The target was a helix-turn-helix protein from Paracoccaceae, possibly a single domain of a larger protein.

Target sequence: MIEYLDLTDATFEELCAHFGYTPKGRPVSTKEAASMADVHPMTFEAYRARGEGPRFFQPPGTRRIWYAEVDVLRWLASGSKLNTSEAAA

The binder was a nanobody, starting from this sequence: QVQLQESGGGLVQAGGSLRLSCAASGNTDSILEMGWYRQAPGKEREFVASIFWGGEADYADSVKGRFTISRDNAKNTVYLQMNSLKPEDTAVYYCAVWVSGGYGYGTNLGYWGQGTQVTVSS

Structure prediction before any mutation:
């Protein structure tokens, strides 16, 4: 049992186990990434606008934003806090 | 390492149609996004359309309703169907693909074709 959690070197499989996440085997949208973080998509978009969210993929000139599953989980694991006041709004 | 081969450009009268193709070869399993950009003489390159490997497409406002992007993942080929062409669509059209750097690493590795000329006469 892990009372003090350090996921710095966790594998993708270990991150999935920790967060109870079943991999889709593909990149995820902003809506899906927000669901993984248990926040509204607008809150997640605000994180991205402030540079506080996980790494993302955006081709130049497009509106498309996609995330790798591992990047979302590592962001959650890194202690990047979800702002609980925004989640409560 | 991805190599791109564009085809389908040419001269067409206003109101006409063209279909552009771009075949990708090499390490194609990592391709996430395929798209089209264009550059008219004396102007900056602009986004036209792109399509995600799962099928979701995005379009510049200036081409919505007239252009349709599609892809054949078995052939690693992206298509741009251009209908109701206007003289302002005249440009060199560039194919672009964007690849994952493994585990979805956020550094976008983009590859560009050499371009194909589309000329729409009035």
């Amino acid at each position: 049992m892990i009372e003090y959690l350090d996921l710095t070197d966790a594998t993708f499989e270990e991150l999935c186990a920790h967060f109870g996440y079943t991999p889709k085997g593909r990149p995820v949208s902003t809506k899906e990434a927000a669901s993984m973080a248990d926040v509204h998509p607008m809150t997640f978009e605000a994180y991205r606008a402030r540079g506080e969210g996980p790494r993302f993929f955006q081709p130049p000139g497009t509106r498309r934003i996609w995330y790798a599953e591992v990047d979302v989980l590592r962001w959650l694991a890194s202690g990047s806090k979800l702002n609980t006041s925004e989640a409560a709004a | 390492q991805v190599q791109l081969q564009e085809s389908g450009g040419g001269l067409v009268q206003a109101g006409g149609s063209l279909r552009l193709s771009c075949a990708a070869s090499g390490n194609t399993d990592s391709i996430l996004e395929m798209g089209w950009y264009r550059q008219a003489p004396g102007k900056e390159r602009e986004f036209v359309a792109s399509i995600f490997w799962g099928g979701e497409a995005d379009y510049a406002d200036s081409v919505k309703g007239r252009f349709t992007i599609s892809r054949d993942n078995a052939k690693n080929t992206v298509y741009l169907q251009m209908n109701s062409l206007k003289p302002e669509d005249t440009a060199v059209y560039y194919c672009a693909v964007w690849v994952s750097g493994g585990y979805g690493y956020g550094t976008n590795l983009g590859y560009w074709g050499q371009g194909t000329q589309v000329t729409v006469s009035s």

The target site lay mostly in loops, spanning Gly25 to Pro27 and much of Arg55 to Ala68, with Val70 and Asp71 in a helix. Both chains are numbered sequentially, without an antibody numbering scheme. All structures and effects on binding were computed estimates, and none was measured. Each round was compared with the template, the best design up to that point. The first template was the starting nanobody, which could not be placed reliably on the target.

Round 1 made V99S+G101S, and predicted affinity stood level with that of the template. Both substitutions put small hydroxyl side chains into CDR3. The binder's position remained uncertain, so no contact could be assigned to either, and the pair was dropped.

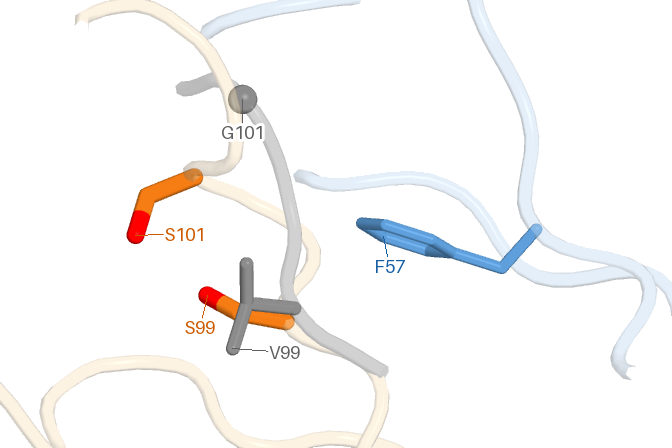
V99S+G101S near target Phe57, with the old binder laid onto the new pose, old side chains in gray, new ones in orange and target residues in blue. Throughout, dashed lines are the polar contacts of just the one model drawn; the text follows the consensus of the predictions, so the two can differ.

The W98Y mutant of round 2 was expected to bind less avidly than the template. It had a smaller aromatic ring in CDR3, but neither design had a dependable pose, so contacts could not explain the decline. Trp98 stayed.

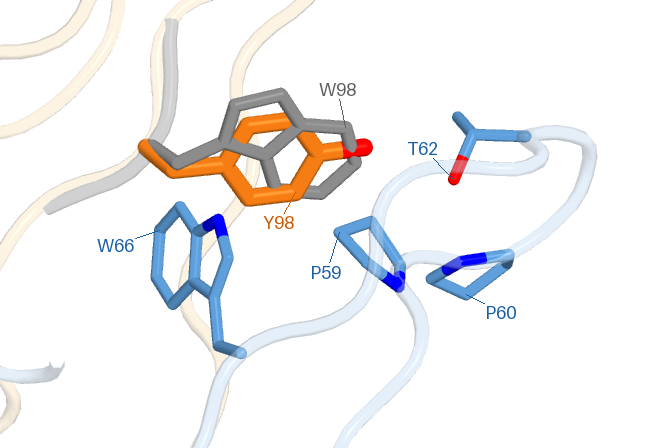
W98Y with target Pro59, Pro60, Thr62 and Trp66, the old binder overlaid on the new pose.

In round 3, the L32G variant showed essentially unchanged predicted binding. Removing this CDR1 side chain left the complex as poorly defined as before, which said little about what leucine might do in a settled interface. Leu32 was kept.

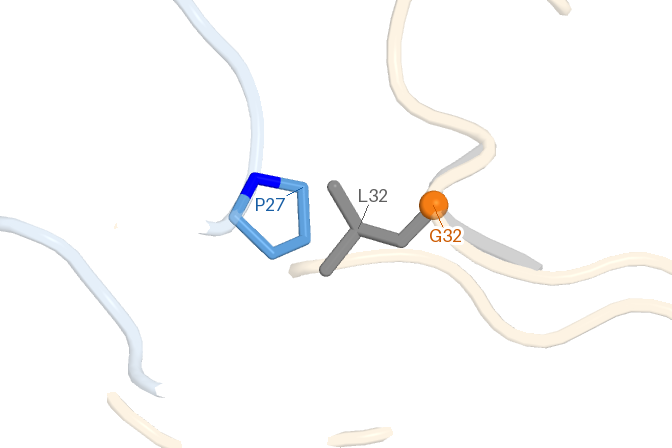
L32G beside target Pro27, the old binder overlaid on the new pose.

With E33I+F52N in round 4, computed affinity increased. A defined pose emerged, with the binder's Ile33 in CDR1 against target Phe57 and Trp66, and its Asn52 in CDR2 against target Pro27. Replacing a carboxylate with a hydrocarbon plausibly suited the aromatic patch, while asparagine may have fitted more easily than phenylalanine. The round could not divide the credit between them. The double mutant became the template.

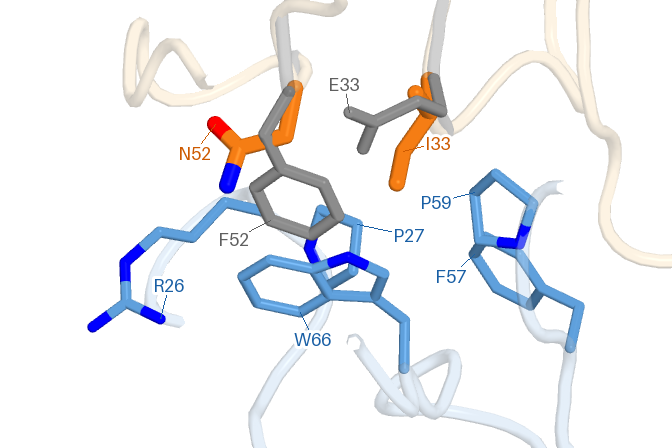
E33I+F52N with target Arg26, Pro27, Phe57, Pro59 and Trp66, the old binder overlaid on the new pose.

Round 5 tried V99S alone, and it made no appreciable difference to predicted complex formation. Neither valine nor serine at this CDR3 position touched the target consistently. Elsewhere, the binder's Asn52 and Trp53 gained contacts while its Leu32, Trp98 and Tyr105 lost some, with no evident net benefit. Val99 remained.

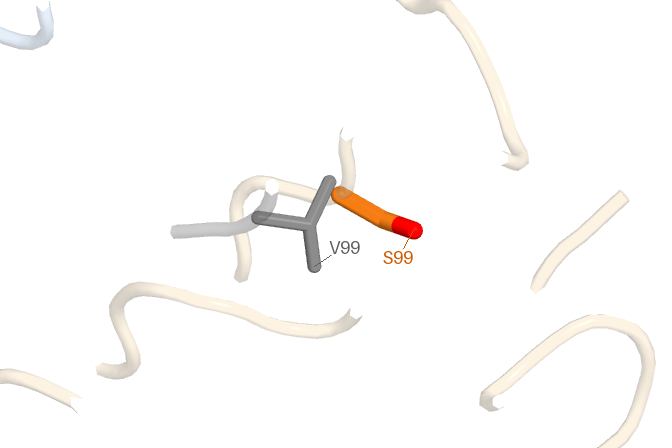
V99S, with no target residue close enough to be drawn.

After Y105S in round 6, modelled affinity stood about where the template's did. The CDR3 tyrosine had lain along target Gly51, Glu52, Gly53 and Pro54, whereas serine only grazed target Arg55, and the binder's Leu32 left target Ala68. The ring's contacts apparently contributed little in this pose. The substitution was not adopted.

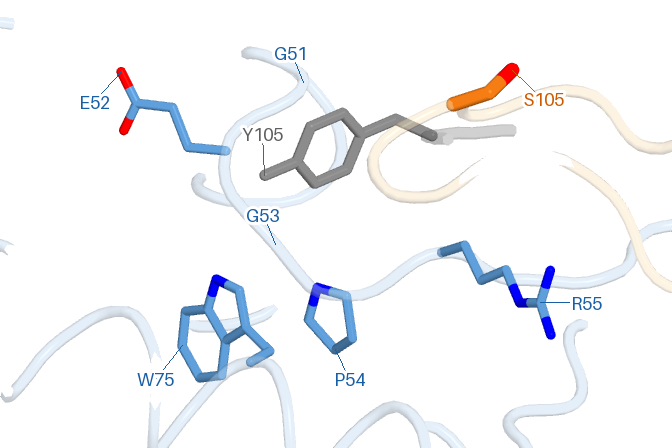
Y105S with target Gly51 to Arg55 and Trp75.

The L109V mutant of round 7 was predicted to bind far more avidly than the template. Leucine at this CDR3 position had made no lasting contact, but valine rested on target Pro60, and the pose shifted. The binder's Asn52 reached target Trp66, and its Trp53 reached target Pro27 and Tyr67. Contacts were lost from binder Leu32 to target Ala68, Trp98 to Pro60, and Tyr105 to Pro54.

In the new arrangement, binder Tyr105 hydrogen-bonded to target Arg55 and Asp71. The shorter, branched valine may have let CDR3 seat differently, so the gain probably reflected more than the proline contact. This design became the template.

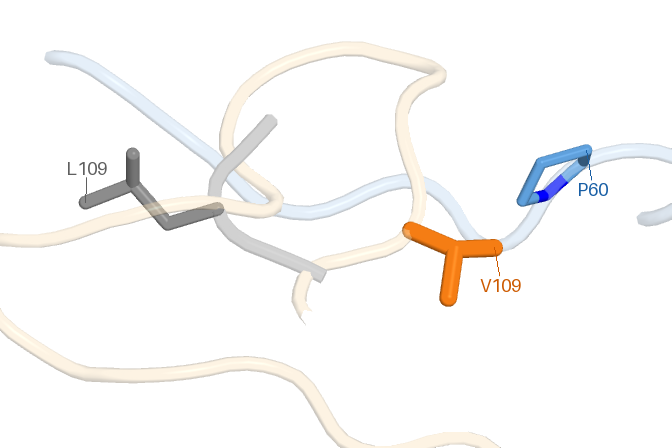
L109V beside target Pro60, the old binder overlaid on the new pose.

In round 8, the G106A variant showed much poorer predicted binding. The backbone of Gly106 in CDR3 had hydrogen-bonded to the backbone of target Phe56 and Gln58, while alanine merely brushed Phe56. The neighbouring binder Tyr105 also lost its hydrogen bonds to target Arg55 and Asp71. Close backbone pairing may have left no room for a methyl group, or required a conformation that favors glycine. Gly106 stayed.

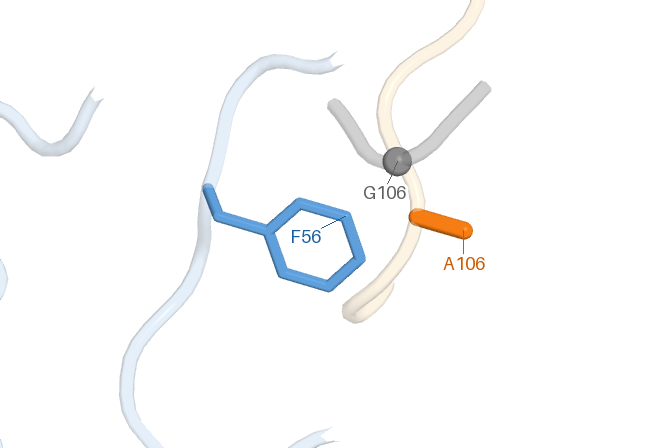
G106A beside target Phe56.

Round 9 made W98Y on the current template, and computed affinity fell sharply. Tryptophan had spanned target Phe57 and Pro59, whereas tyrosine lay against Pro59 and Pro60 and left Phe57. Binder Tyr105 again lost its hydrogen bonds, along with its contact with target Phe56. The broad indole seemed to help hold CDR3 in place, and it was retained.

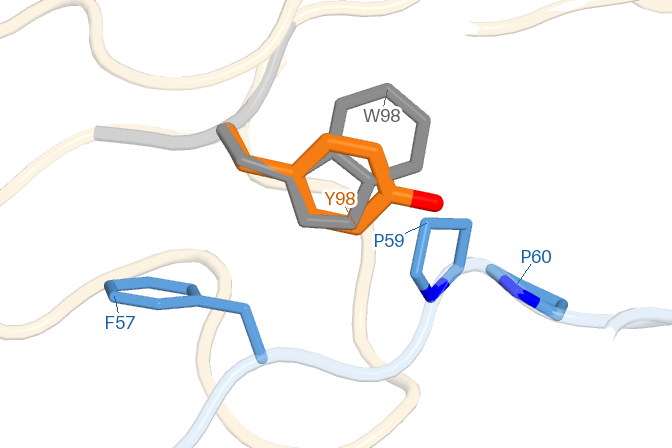
W98Y with target Phe57, Pro59 and Pro60.

The predicted consequence of Y105R in round 10 was a loss of affinity. Tyrosine had nestled among target Arg55, Phe56, Phe57 and Asp71, hydrogen-bonding to the charged pair. Arginine instead lay against target Gly51 and bonded to its backbone, forming no salt bridge with Asp71. A ring with a polar tip apparently suited this mixed surface better than a flexible cation. Tyr105 was kept, and the contrast with round 6 suggested that its value depended on the pose.

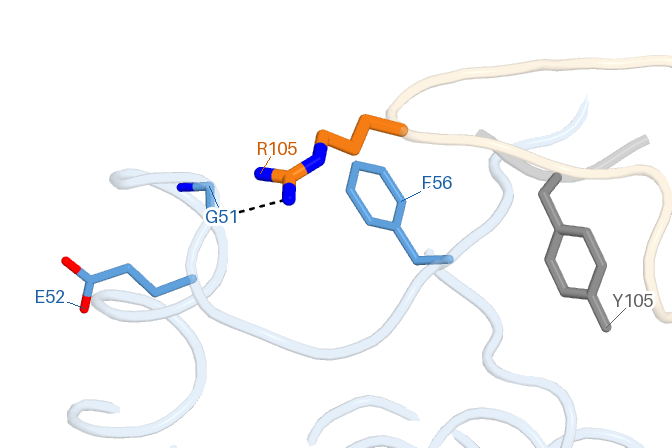
Y105R with target Gly51, Glu52 and Phe56.

After the reversion N52F in round 11, predicted affinity stood far below that of the template. Asparagine had touched target Pro27 and Trp66, while phenylalanine kept Pro27 but traded Trp66 for Arg26. The adjacent binder Trp53 lost target Tyr67 and Ala68, although binder Leu32 gained Pro27. The bulky ring probably displaced CDR2. Asn52 stayed, and the result suggested that it had contributed to the gain in round 4.

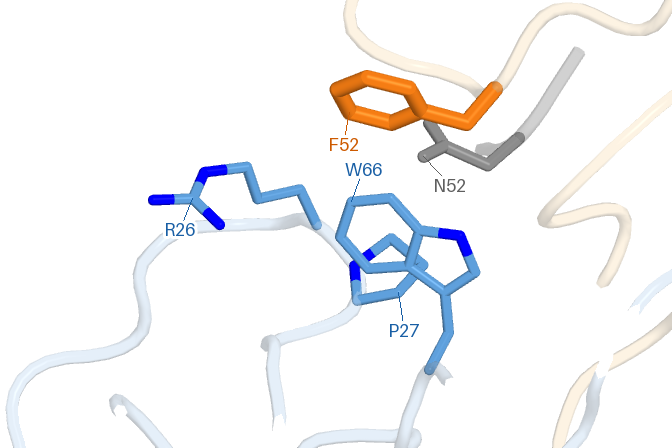
N52F with target Arg26, Pro27 and Trp66.

The E56D mutant of round 12 was expected to bind more avidly than the template. Both acids at this CDR2 position formed a salt bridge with target Arg64, but aspartate also lay against target Trp66. Binder Leu32 gained target Pro27 and Ala68, and framework Phe47 gained target Gly61. In exchange, binder Ile33 left target Phe57, and binder Trp53 left target Pro27 and Tyr67. The shorter side chain may have drawn CDR2 closer while preserving the charge pair. This variant became the template.

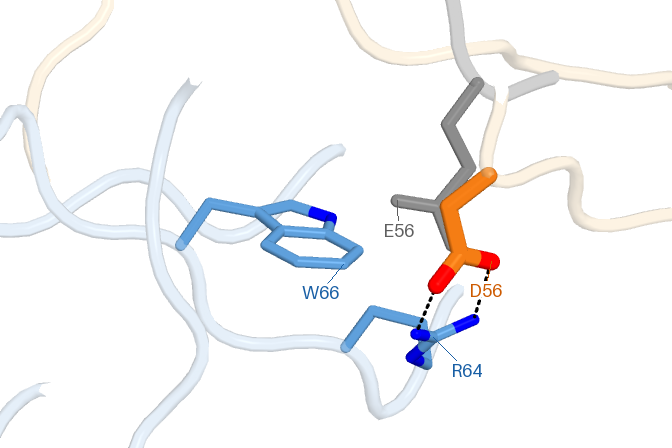
E56D with target Arg64 and Trp66.

In round 13, the L32Y variant showed poorer predicted binding. Tyrosine touched the same target residues as leucine: Pro27, Phe57 and Ala68. Binder Ile33 regained target Phe57, while binder Phe47 lost target Gly61. These contacts did not clearly explain the decline, though a rigid ring may have fitted the space less comfortably. Leu32 remained.

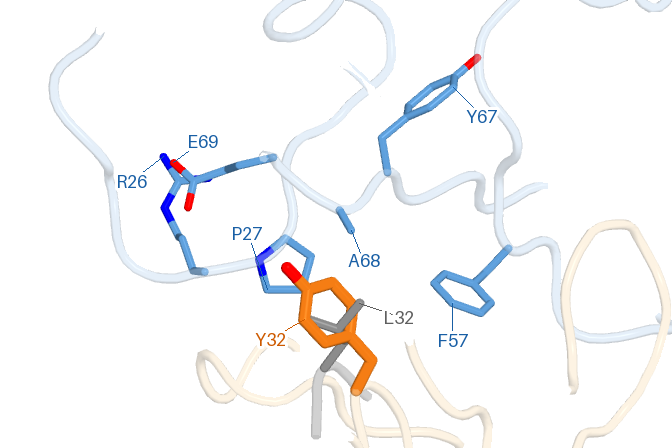
L32Y with target Arg26, Pro27, Phe57, Tyr67, Ala68 and Glu69.

As a result of W98F in round 14, modelled affinity decreased. Phenylalanine preserved the contacts with target Phe57 and Pro59 and added Pro60, so no missing partner accounted for the loss. Its smaller ring perhaps covered the patch less fully or supported CDR3 less well. Trp98 was kept.

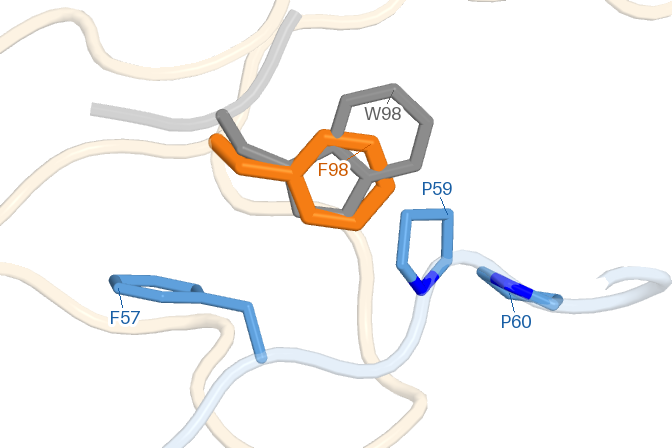
W98F with target Phe57, Pro59 and Pro60.

Round 15 made W98V, with a large predicted loss in complex formation. With valine replacing the indole that had covered target Phe57 and Pro59, the binder could no longer be placed reliably. Together with the tyrosine and phenylalanine variants, this suggested that the position needed a large aromatic surface, beyond mere hydrophobicity. The template was unchanged.

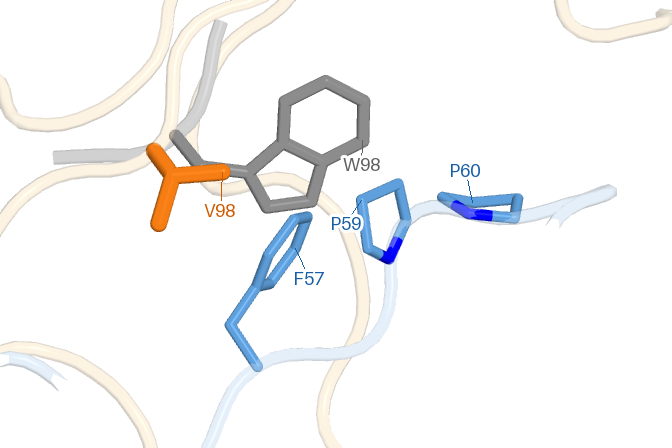
W98V with target Phe57, Pro59 and Pro60.

After D56E+T107K in round 16, computed affinity stood below that of the template. The binder's Glu56 kept the salt bridge to target Arg64 but lost Trp66, and the contacts that binder Leu32 and Phe47 had gained in round 12 disappeared. In CDR3, Lys107 touched target Gln58 as threonine had. Undoing the earlier substitution could have accounted for the decline, leaving the lysine's own effect unresolved. Neither was carried forward.

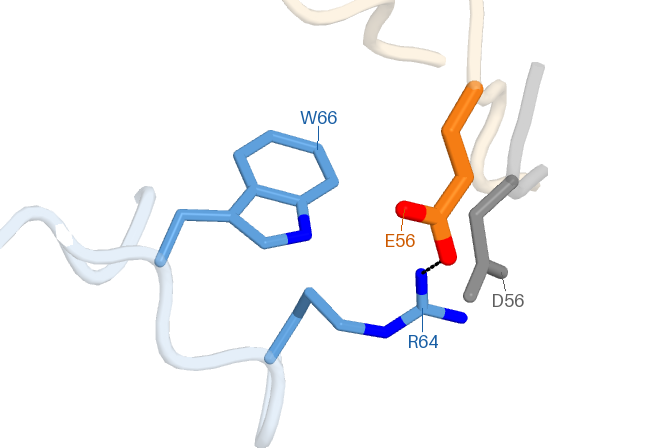
Binder position 56 in D56E+T107K, with target Arg64 and Trp66.

The V109S mutant of round 17 was predicted to bind much less avidly than the template. Serine did not maintain valine's contact with target Pro60, and binder Tyr105 no longer nestled against target Asp71. Since leucine had also failed to hold Pro60, the position appeared to need a side chain that was both compact and nonpolar. Val109 stayed.

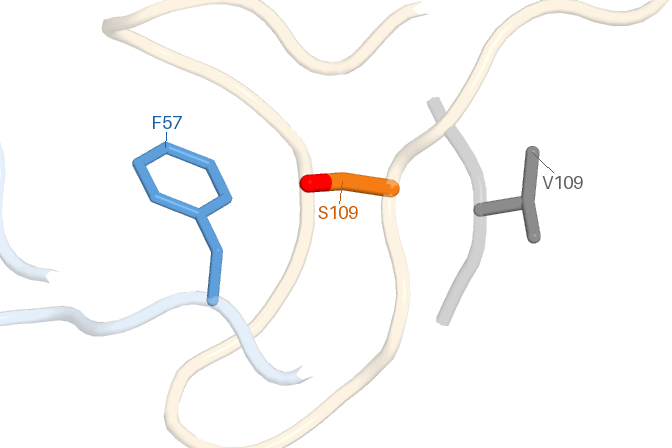
V109S with target Phe57, the old binder overlaid on the new pose.

In round 18, the L32F variant showed much poorer predicted binding. Phenylalanine retained target Pro27, Phe57 and Ala68 and also reached Tyr67, but binder Tyr105 lost its packing against target Asp71. Aromatic bulk here may have disturbed the fit elsewhere, although the contacts did not reveal why phenylalanine fared worse than tyrosine. Leu32 was retained.

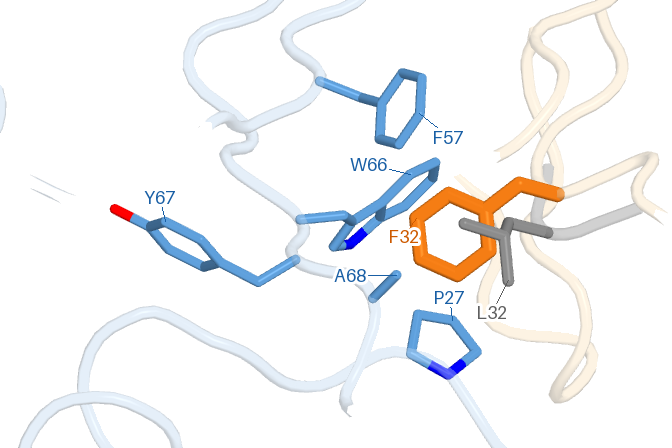
L32F with target Pro27, Phe57, Trp66, Tyr67 and Ala68.

With D58E in round 19, predicted affinity held about steady. The CDR2 aspartate had lain against target Arg64 and formed a salt bridge with it. Glutamate gave up that bridge, touched target Thr62 and Arg64, and hydrogen-bonded to the backbone of target Arg63 and Arg64. Binder Thr107 lost target Gln58. The gains and losses seemed to cancel, and Asp58 was kept.

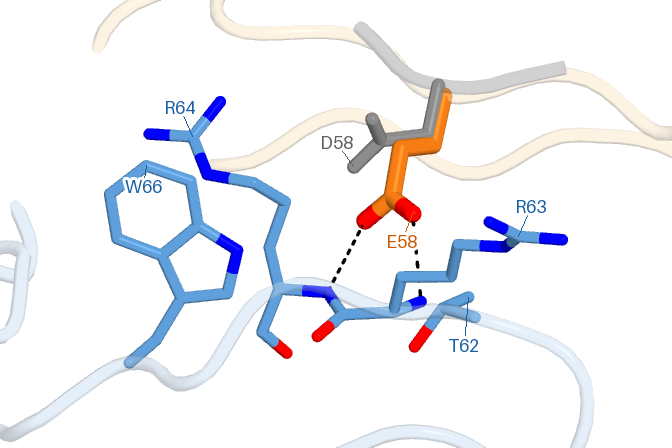
D58E with target Thr62, Arg63, Arg64 and Trp66.

The best design overall was the template from round 12, carrying E33I+F52N+E56D+L109V. It was predicted to bind far better than the starting nanobody, with a confidently modelled interface.

Final sequence: QVQLQESGGGLVQAGGSLRLSCAASGNTDSILIMGWYRQAPGKEREFVASINWGGDADYADSVKGRFTISRDNAKNTVYLQMNSLKPEDTAVYYCAVWVSGGYGYGTNVGYWGQGTQVTVSS

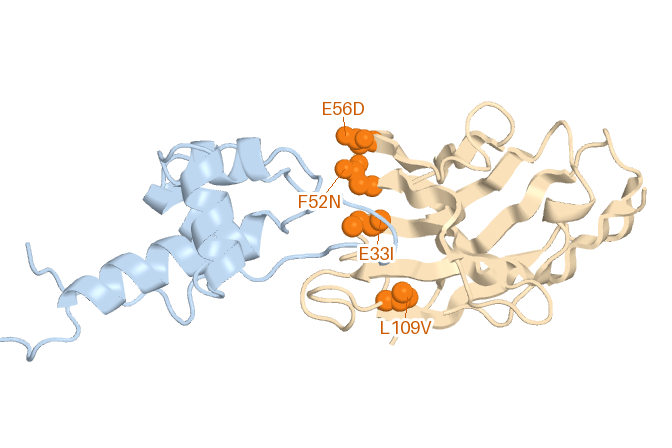
The whole final complex, with the target in pale blue, the binder in pale orange and side chains that differ from the start as orange spheres.

Taken together, the predictions favored a CDR3 fitted closely along target Arg55 to Pro60. This called for the binder's tryptophan at 98 over Phe57 and Pro59, glycine at 106 for backbone pairing with Phe56 and Gln58, and compact, nonpolar valine at 109 against Pro60. In the final pose, tyrosine at 105 supplied a ring for target Phe56 and Phe57 and hydrogen bonds to Arg55 and Asp71.

Around that core, the models favored binder leucine at 32 among target Pro27, Phe57 and Ala68, small asparagine at 52 beside Pro27, and short, acidic aspartate at 56 paired with Arg64. Either acid served at binder position 58. Binder Ile33 lay against target Trp66, though its benefit was never isolated. The framework's Tyr37 hydrogen-bonded to the backbone of target Pro60 and its Phe47 touched target Gly61 and Thr62, but neither was varied.

The predictions argued against aromatic bulk at binder positions 32 and 52, smaller replacements for Trp98, arginine at 105, even a methyl group at 106, and either leucine or serine at 109. They favored side chains sized to their places, and reaching more target residues did not by itself improve a design.